The surface in question on large ribosomal subunit protein bL21, from Acidobacteriota, is a set of strands and an adjoining loop, carrying a mix of hydrophobic, polar and charged side chains. The binder that covers it is a nanobody (VHH), followed here through a ranked series of variants. All structures and binding effects are computed predictions, with no experimental measurement behind them.

Target sequence, which may be one domain of the protein: MTDYAIVQHGGKQYRVSPGDELNVERTERDLKAGDPLTFDHVMLISQGDDLRVGMPVVEGALVKTQVVNAHRGEKIIVFKKKRRKGYKRTQGHRQDYYRVRVESIEA

Starting nanobody: QLQLVESGGGLVQAGGSMRLSCAASGFSSDYVIGWHRQAPGKQRELVAKIFLRRTDYDDSVKGRFTISRDNTKNTVYLQMNSLKVEDTAVYYCAAAEFVNGRIDMYWGQGTQVTVSS

The two are predicted to dock like this:
Amino acid sequence: MTDYAIVQHGGKQYRVSPGDELNVERTERDLKAGDPLTFDHVMLISQGDDLRVGMPVVEGALVKTQVVNAHRGEKIIVFKKKRRKGYKRTQGHRQDYYRVRVESIEA
Amino acid sequence: QLQLVESGGGLVQAGGSMRLSCAASGFSSDYVIGWHRQAPGKQRELVAKIFLRRTDYDDSVKGRFTISRDNTKNTVYLQMNSLKVEDTAVYYCAAAEFVNGRIDMYWGQGTQVTVSS
């Protein structure tokens, strides 16, 4: 039985447990390795046999993480088409992420 | 299809009582369900919720409101006693369902409760 939480961050939900590392969308300022990042929109907490579900959030709950690194999203290569009418060049689709390590679920 | 259908609202005199109902259908797992209210010019606030057998109430309604659930009808009730003019609001049934590692929120359309002095 591993403690976990479901958090809402940047329009996505993440299932997290202490010790996890995961990529999360950037929603605010530039953060650097070692900086704290706290999820304050906690939707669900499972601790032992106790399951708490928020409406929409579990009141007073936080998930603390630390930034491991910041990296830019993968650049997508788009194949060229329609050689007769012109050339459509596409730009890379970029989505910025933080890699974070989950430190604690506090409720 | 997931649906929340509120009923029971209307006009009531201060000191009176009213019972709201919310019929829930289409949920595939356990869910928390309850009531929020929004008075004119105010933010929507949680009034009461029930998950399994645990109930929670906003301090402003403790002792006056009671939430209960009839599992045979998939219906939650909000019994509102000793109503005050300040209880005037649109009351929304809301639910949160945990399924497949996600939390999804659902809202009813709301029912008006008006408490006259």

Numbering is sequential along each chain and follows no antibody scheme. Each mutant is made from the running best and compared with it. At first that is the starting nanobody, whose placement on the target is too uncertain to assign contacts.

## Mutant 1: positions 51 and 101

The edits p.Phe51Ile + p.Gly101Asp remove an aromatic ring from CDR2 and add an acid to CDR3. Neither original residue has known target partners. The pair is predicted to roughly match the running best, so it is not kept. The mutant's placement is also uncertain, and we cannot tell whether the edits are individually neutral or cancel out.

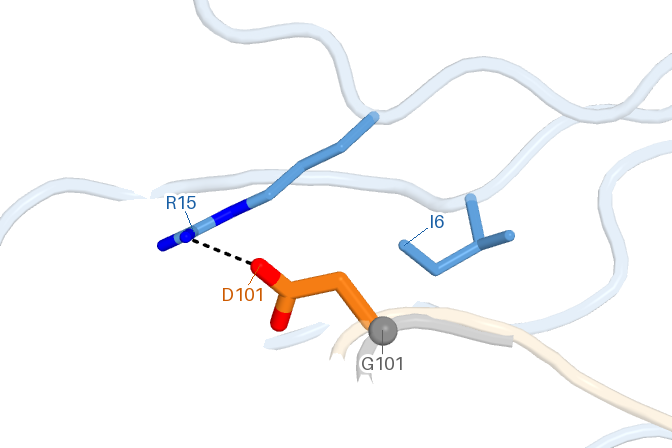
The edit p.Gly101Asp with target Ile6 and Arg15; in close-ups the old side chain is gray, the new one orange and target residues blue. Dashes in these pictures mark polar contacts in a single prediction; the text follows the consensus of the predictions, so the two can differ.

## Mutant 2: lysine at 34

In CDR1, p.Gly34Lys puts a long, positive side chain on a glycine whose contacts are undetermined. The prediction is a worse binder. No dependable complex emerges to explain this, though the position may have little room for a side chain.

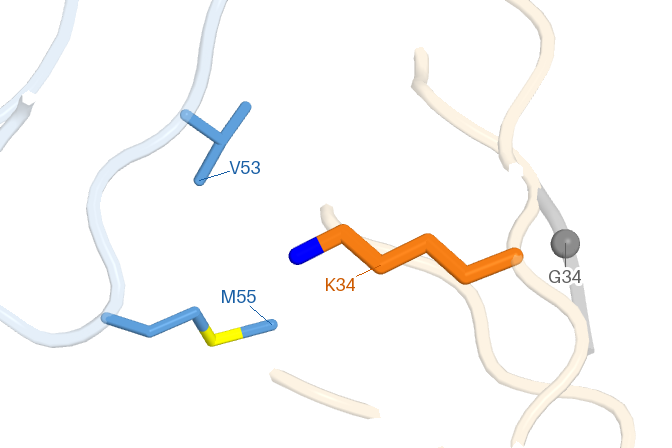
The edit p.Gly34Lys with target Val53 and Met55, the old binder superposed on the new pose.

## Mutant 3: phenylalanine at 49

With p.Lys49Phe, a CDR2 lysine with no assignable partner becomes aromatic. This leaves the modelled hold on the target looser than that of the running best. Losing a charged hydrogen-bond donor could matter, but there is no trustworthy pose to check that against.

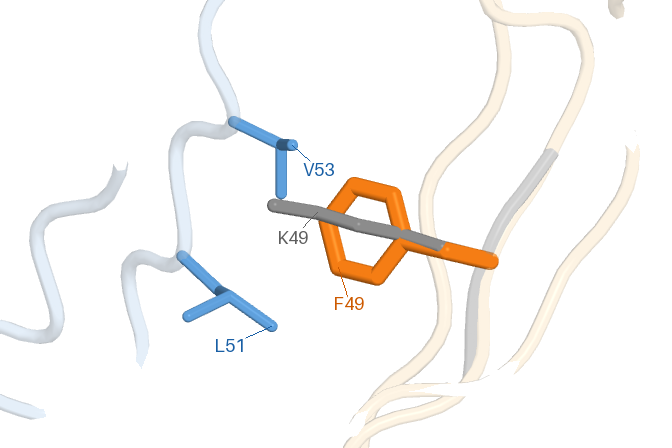
The edit p.Lys49Phe with target Leu51 and Val53, the old binder overlaid on the new pose.

## Mutant 4: tryptophan at 94

At the base of CDR3, p.Ala94Trp greatly enlarges a residue whose target neighbours are unknown. In this binder, the edit is predicted to reduce binding. The interface remains unresolved, so crowding at the foot of the loop is only a guess.

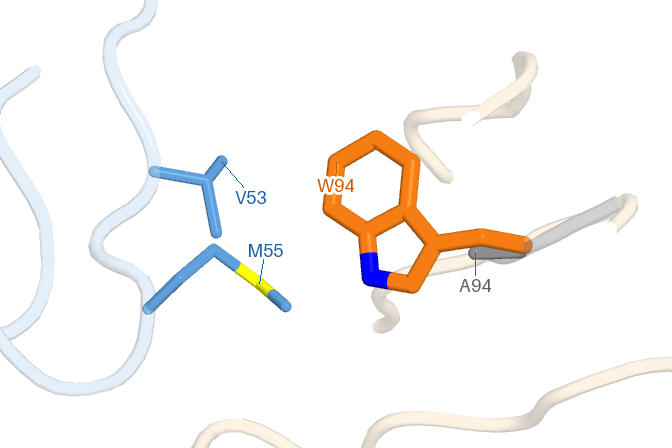
The edit p.Ala94Trp with target Val53 and Met55, the old binder superposed on the new pose.

## Mutant 5: isoleucine at 32

The edit p.Val32Ile adds one carbon to a branched CDR1 side chain, again without established contacts. The mutant is computed to underperform the running best. Its position on the target is unclear, leaving the cost of this conservative change unexplained.

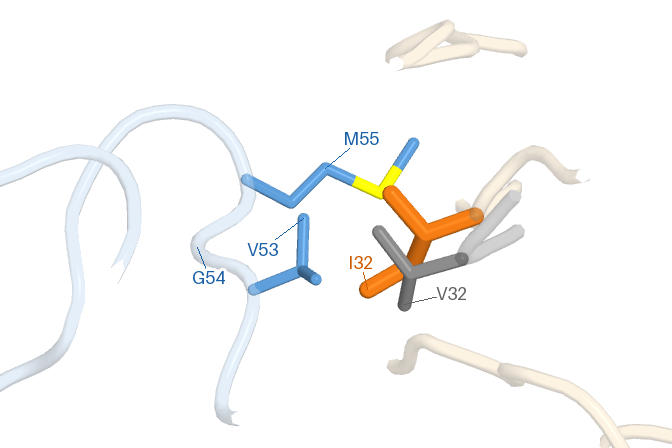
The edit p.Val32Ile with target Val53, Gly54 and Met55.

## Mutant 6: serine at 34

Here p.Gly34Ser gives the unplaced CDR1 glycine a small polar side chain. The expected result is a worse binder, and there are no reliable new contacts to inspect. Since serine and lysine both lose ground, the nanobody may depend on glycine's minimal size or backbone freedom here.

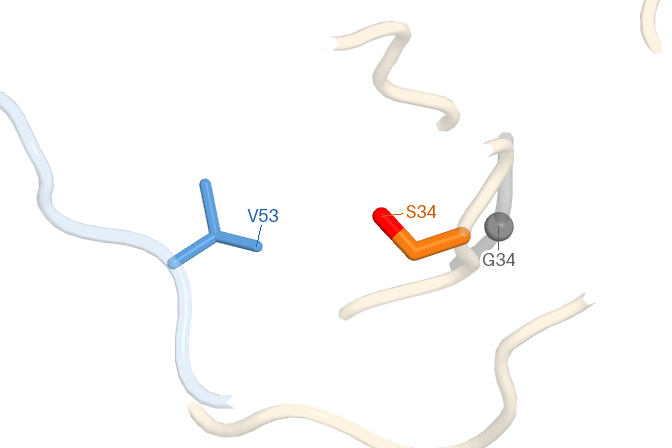
The edit p.Gly34Ser with target Val53, the old binder overlaid on the new pose.

## Mutant 7: leucine at 103

In CDR3, p.Ile103Leu moves the branch point of a hydrophobic residue whose partners are undefined. The predicted hold stays about as it was, and the edit is not carried forward. This time contacts can be read: binder Leu103 rests against target Met43 and Val53. That is a sensible hydrophobic match, but apparently not enough for a gain.

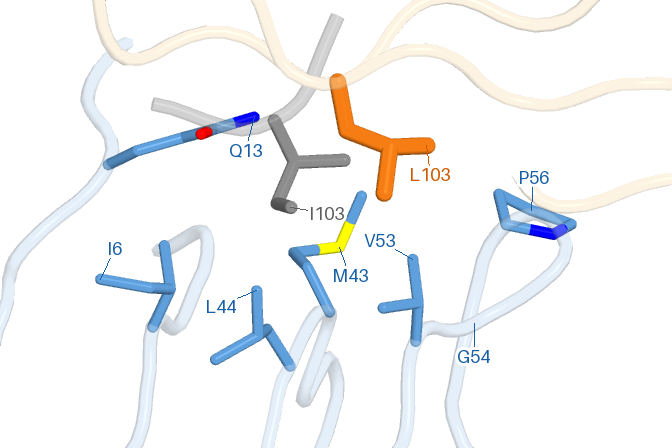
The edit p.Ile103Leu with target residues including Met43, Leu44 and Val53.

## Mutant 8: leucine at 101

The edit p.Gly101Leu adds hydrophobic bulk to a CDR3 glycine with no known contacts. It makes essentially no difference to computed binding and is not kept. The pose stays uncertain, but the result suggests that this position accepts a side chain without rewarding bulk alone.

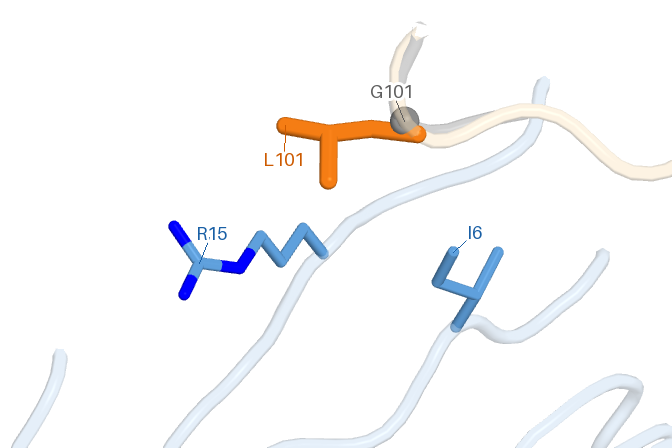
The edit p.Gly101Leu with target Ile6 and Arg15.

## Mutant 9: tryptophan at 98

With p.Phe98Trp, a CDR3 ring that cannot be located on the target becomes a larger one. The mutant is predicted to rank about level with the running best, so phenylalanine stays. Either aromatic may be acceptable, although no firm pose shows why.

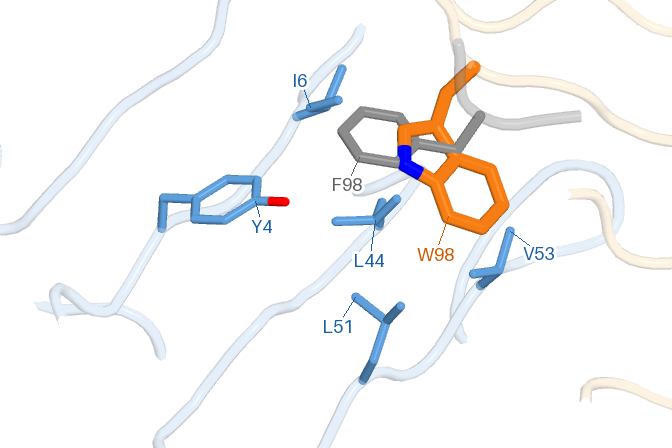
The edit p.Phe98Trp with target residues including Tyr4, Ile6 and Leu44.

## Mutant 10: positions 101 and 103

The edits p.Gly101Lys + p.Ile103Thr bring a positive charge and a smaller, more polar side chain to CDR3, replacing residues with unassigned contacts. Together they give a worse predicted binder. Unfavorable charge and lost hydrophobic surface are both plausible causes, but the complex is unresolved and neither edit is tested alone.

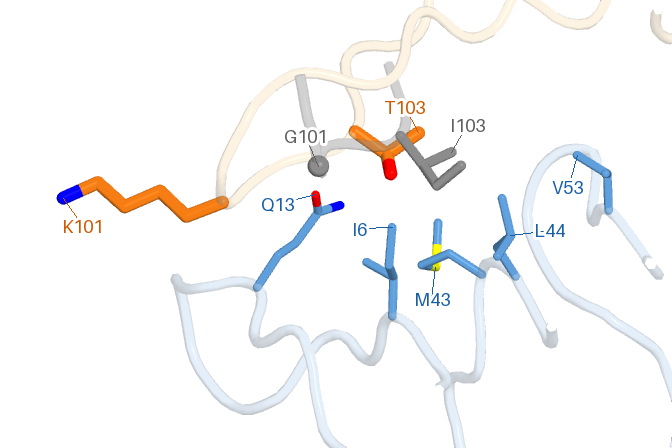
The edits p.Gly101Lys + p.Ile103Thr with target Ile6, Gln13, Met43, Leu44 and Val53.

## Mutant 11: tryptophan at 34

Back in CDR1, p.Gly34Trp swaps the smallest residue, its partners still unknown, for the largest. The modelled grip on the target is looser. No interpretable interface appears, but the outcome fits a need for glycine, since charged, small polar and aromatic replacements all fall short.

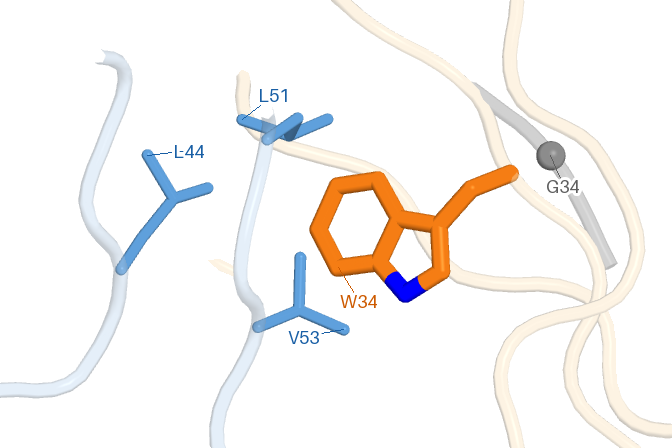
The edit p.Gly34Trp with target Leu44, Leu51 and Val53, the old binder superposed on the new pose.

## Mutant 12: positions 34 and 101

The edits p.Gly34Pro + p.Gly101Ala restrict the backbone at two glycines, neither with defined contacts. The combination is predicted to reduce binding, so the starting nanobody remains the running best. Contacts offer no explanation. The other results at position 34 make proline the likelier cause, though this pair does not isolate it.

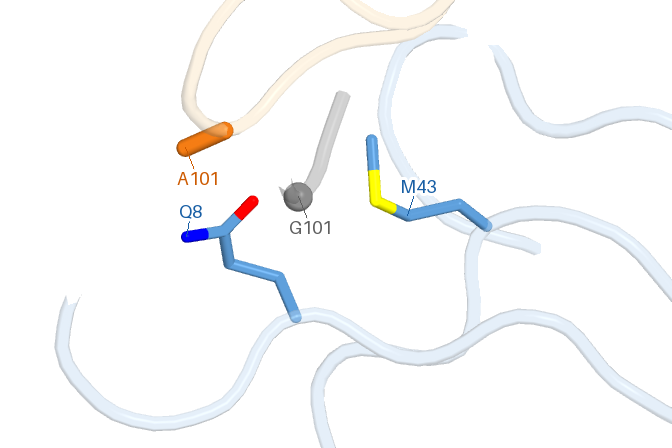
The edit p.Gly101Ala with target Gln8 and Met43, the old binder overlaid on the new pose.

## Mutant 13: tyrosine at 103

The edit p.Ile103Tyr replaces the unplaced CDR3 isoleucine with an aromatic ring bearing a hydroxyl. It is predicted to outperform the running best by a large margin and is carried forward.

Binder Tyr103 lies against target Met43, Val53, Gly54 and Pro56. It hydrogen-bonds to the backbone of target Gly54 and Pro56, while its own backbone bonds to target Gln13. Leucine also reaches Met43 and Val53 without a gain, so the advantage probably comes from filling the site more fully and adding polar anchors. Tyrosine suits a hydrophobic patch bordered by exposed backbone because it can engage both.

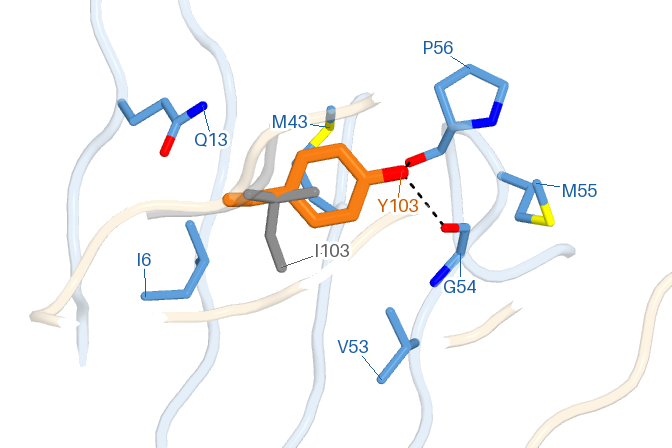
The edit p.Ile103Tyr with target residues including Gln13, Met43, Val53, Gly54 and Pro56.

## Mutant 14: aspartate at 101

On the Tyr103 background, p.Gly101Asp replaces a glycine that only grazes target Gln13. The prediction is a better binder, which becomes the running best.

Binder Asp101 sits against target Arg15 and forms a salt bridge with it, the likely source of the gain. The same edit brings no net benefit in mutant 1, where p.Phe51Ile accompanies it and Tyr103 is absent. The charge pair may need an anchored CDR3, or losing Phe51 may mask its value.

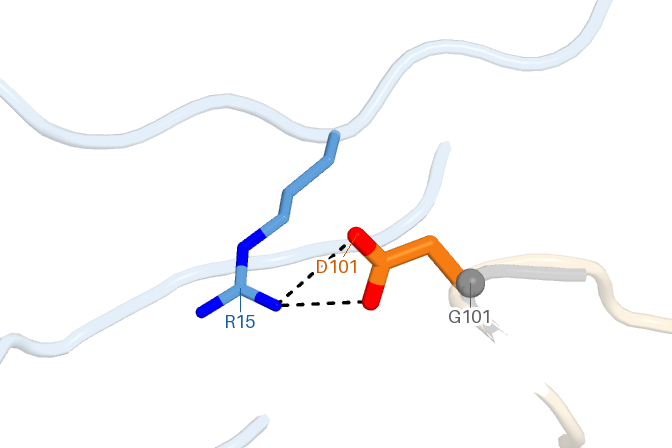
The edit p.Gly101Asp with target Arg15.

## Mutant 15: positions 33 and 98

The edits are p.Ile33Met + p.Phe98Asn. Binder Ile33, in CDR1, just brushes target Met55, while Phe98 nestles against target Tyr4, Ile6 and Leu44. The pair leaves the predicted hold looser and is dropped.

Binder Met33 still only skims Met55, and Asn98 retains Leu44 but loses Tyr4 and Ile6. The binder's framework Leu46 gains contact with Met55. Replacing a ring with a small amide on a hydrophobic patch is a plausible cause of the loss, but a contribution from Met33 cannot be excluded.

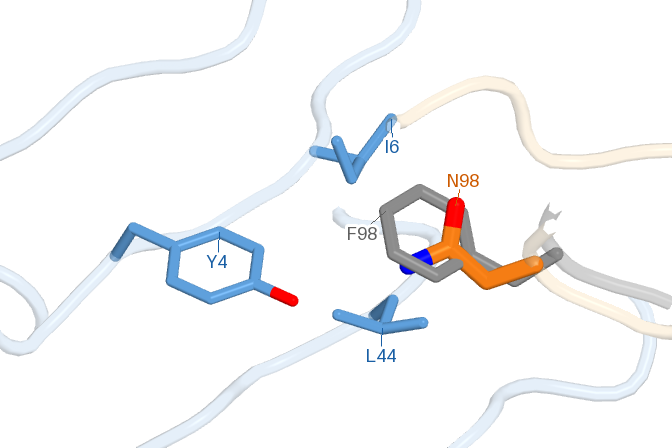
The edit p.Phe98Asn with target Tyr4, Ile6 and Leu44.

## Mutant 16: positions 33 and 52

With p.Ile33Gly + p.Leu52Arg, CDR1 loses the side chain that brushes target Met55, and a CDR2 leucine with no consistent target contact becomes a charged residue. The pair is predicted to boost binding, and both edits are kept.

The new residues make little direct contact: Gly33 grazes target Met55 and Arg52 grazes target Leu51. Elsewhere, binder Leu46 and Ala94 now press against Met55, suggesting that the nanobody settles more closely around it. The Leu46 contact also appears in mutant 15, so it does not ensure a gain. Neither edit can be credited alone.

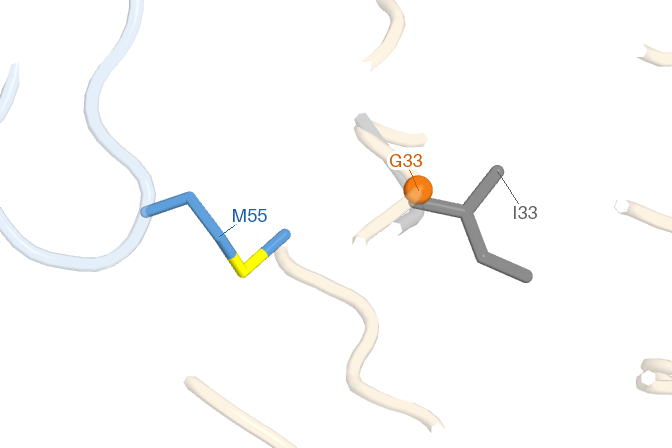
The edit p.Ile33Gly with target Met55.

## The best design and what the target favors

The overall best is mutant 16, carrying p.Ile33Gly + p.Leu52Arg + p.Gly101Asp + p.Ile103Tyr. It ranks far above the start in predicted binding, and its interface is modelled with confidence.

Final sequence: QLQLVESGGGLVQAGGSMRLSCAASGFSSDYVGGWHRQAPGKQRELVAKIFRRRTDYDDSVKGRFTISRDNTKNTVYLQMNSLKVEDTAVYYCAAAEFVNDRYDMYWGQGTQVTVSS

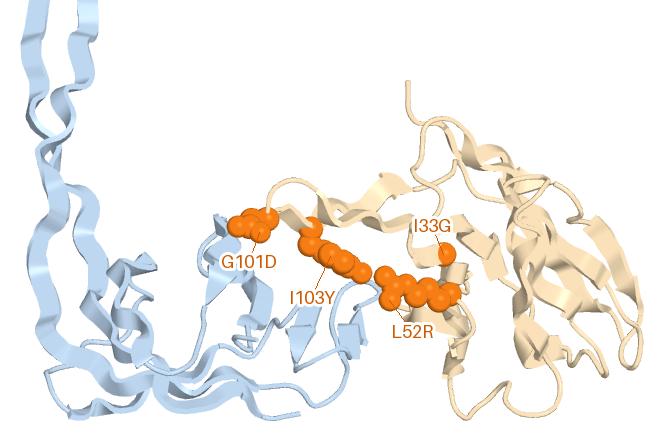
The whole final complex, with the target pale blue, the binder pale orange and side chains that differ from the start as orange spheres.

In CDR3, the predictions most clearly favor tyrosine at 103. In the final complex it contacts target Met43, Leu44, Val53 and Gly54, with hydrogen bonds to Gln13 and the Gly54 backbone. Alongside it they favor aspartate at 101 to pair with target Arg15, and probably an aromatic at 98 to cover target Tyr4, Ile6 and Leu44. Binder Arg102 leans on target Gln13.

The modelled interface also surrounds target Met55 with mostly nonpolar binder residues: Val32, His36, Leu46, Lys49, Ala94 and Met105. Binder Phe51 covers target Leu51 and Val53. Binder His36, Lys49 and Arg54 hydrogen-bond to the backbone of target Met55, Val53 and Leu51, respectively, and Arg54 forms a salt bridge with target Asp50. Several of these binder positions are never varied, so their roles rest on the structure alone.

The predictions favor keeping binder Gly34 and taking Gly33 and Arg52 as a pair. They argue against isoleucine at 32, phenylalanine at 49 and tryptophan at 94, and, less certainly, against small polar residues at 98 or 103. Overall, they favor well-fitted hydrophobic side chains, hydrogen bonds to the target's exposed backbone and an acid facing its Arg15.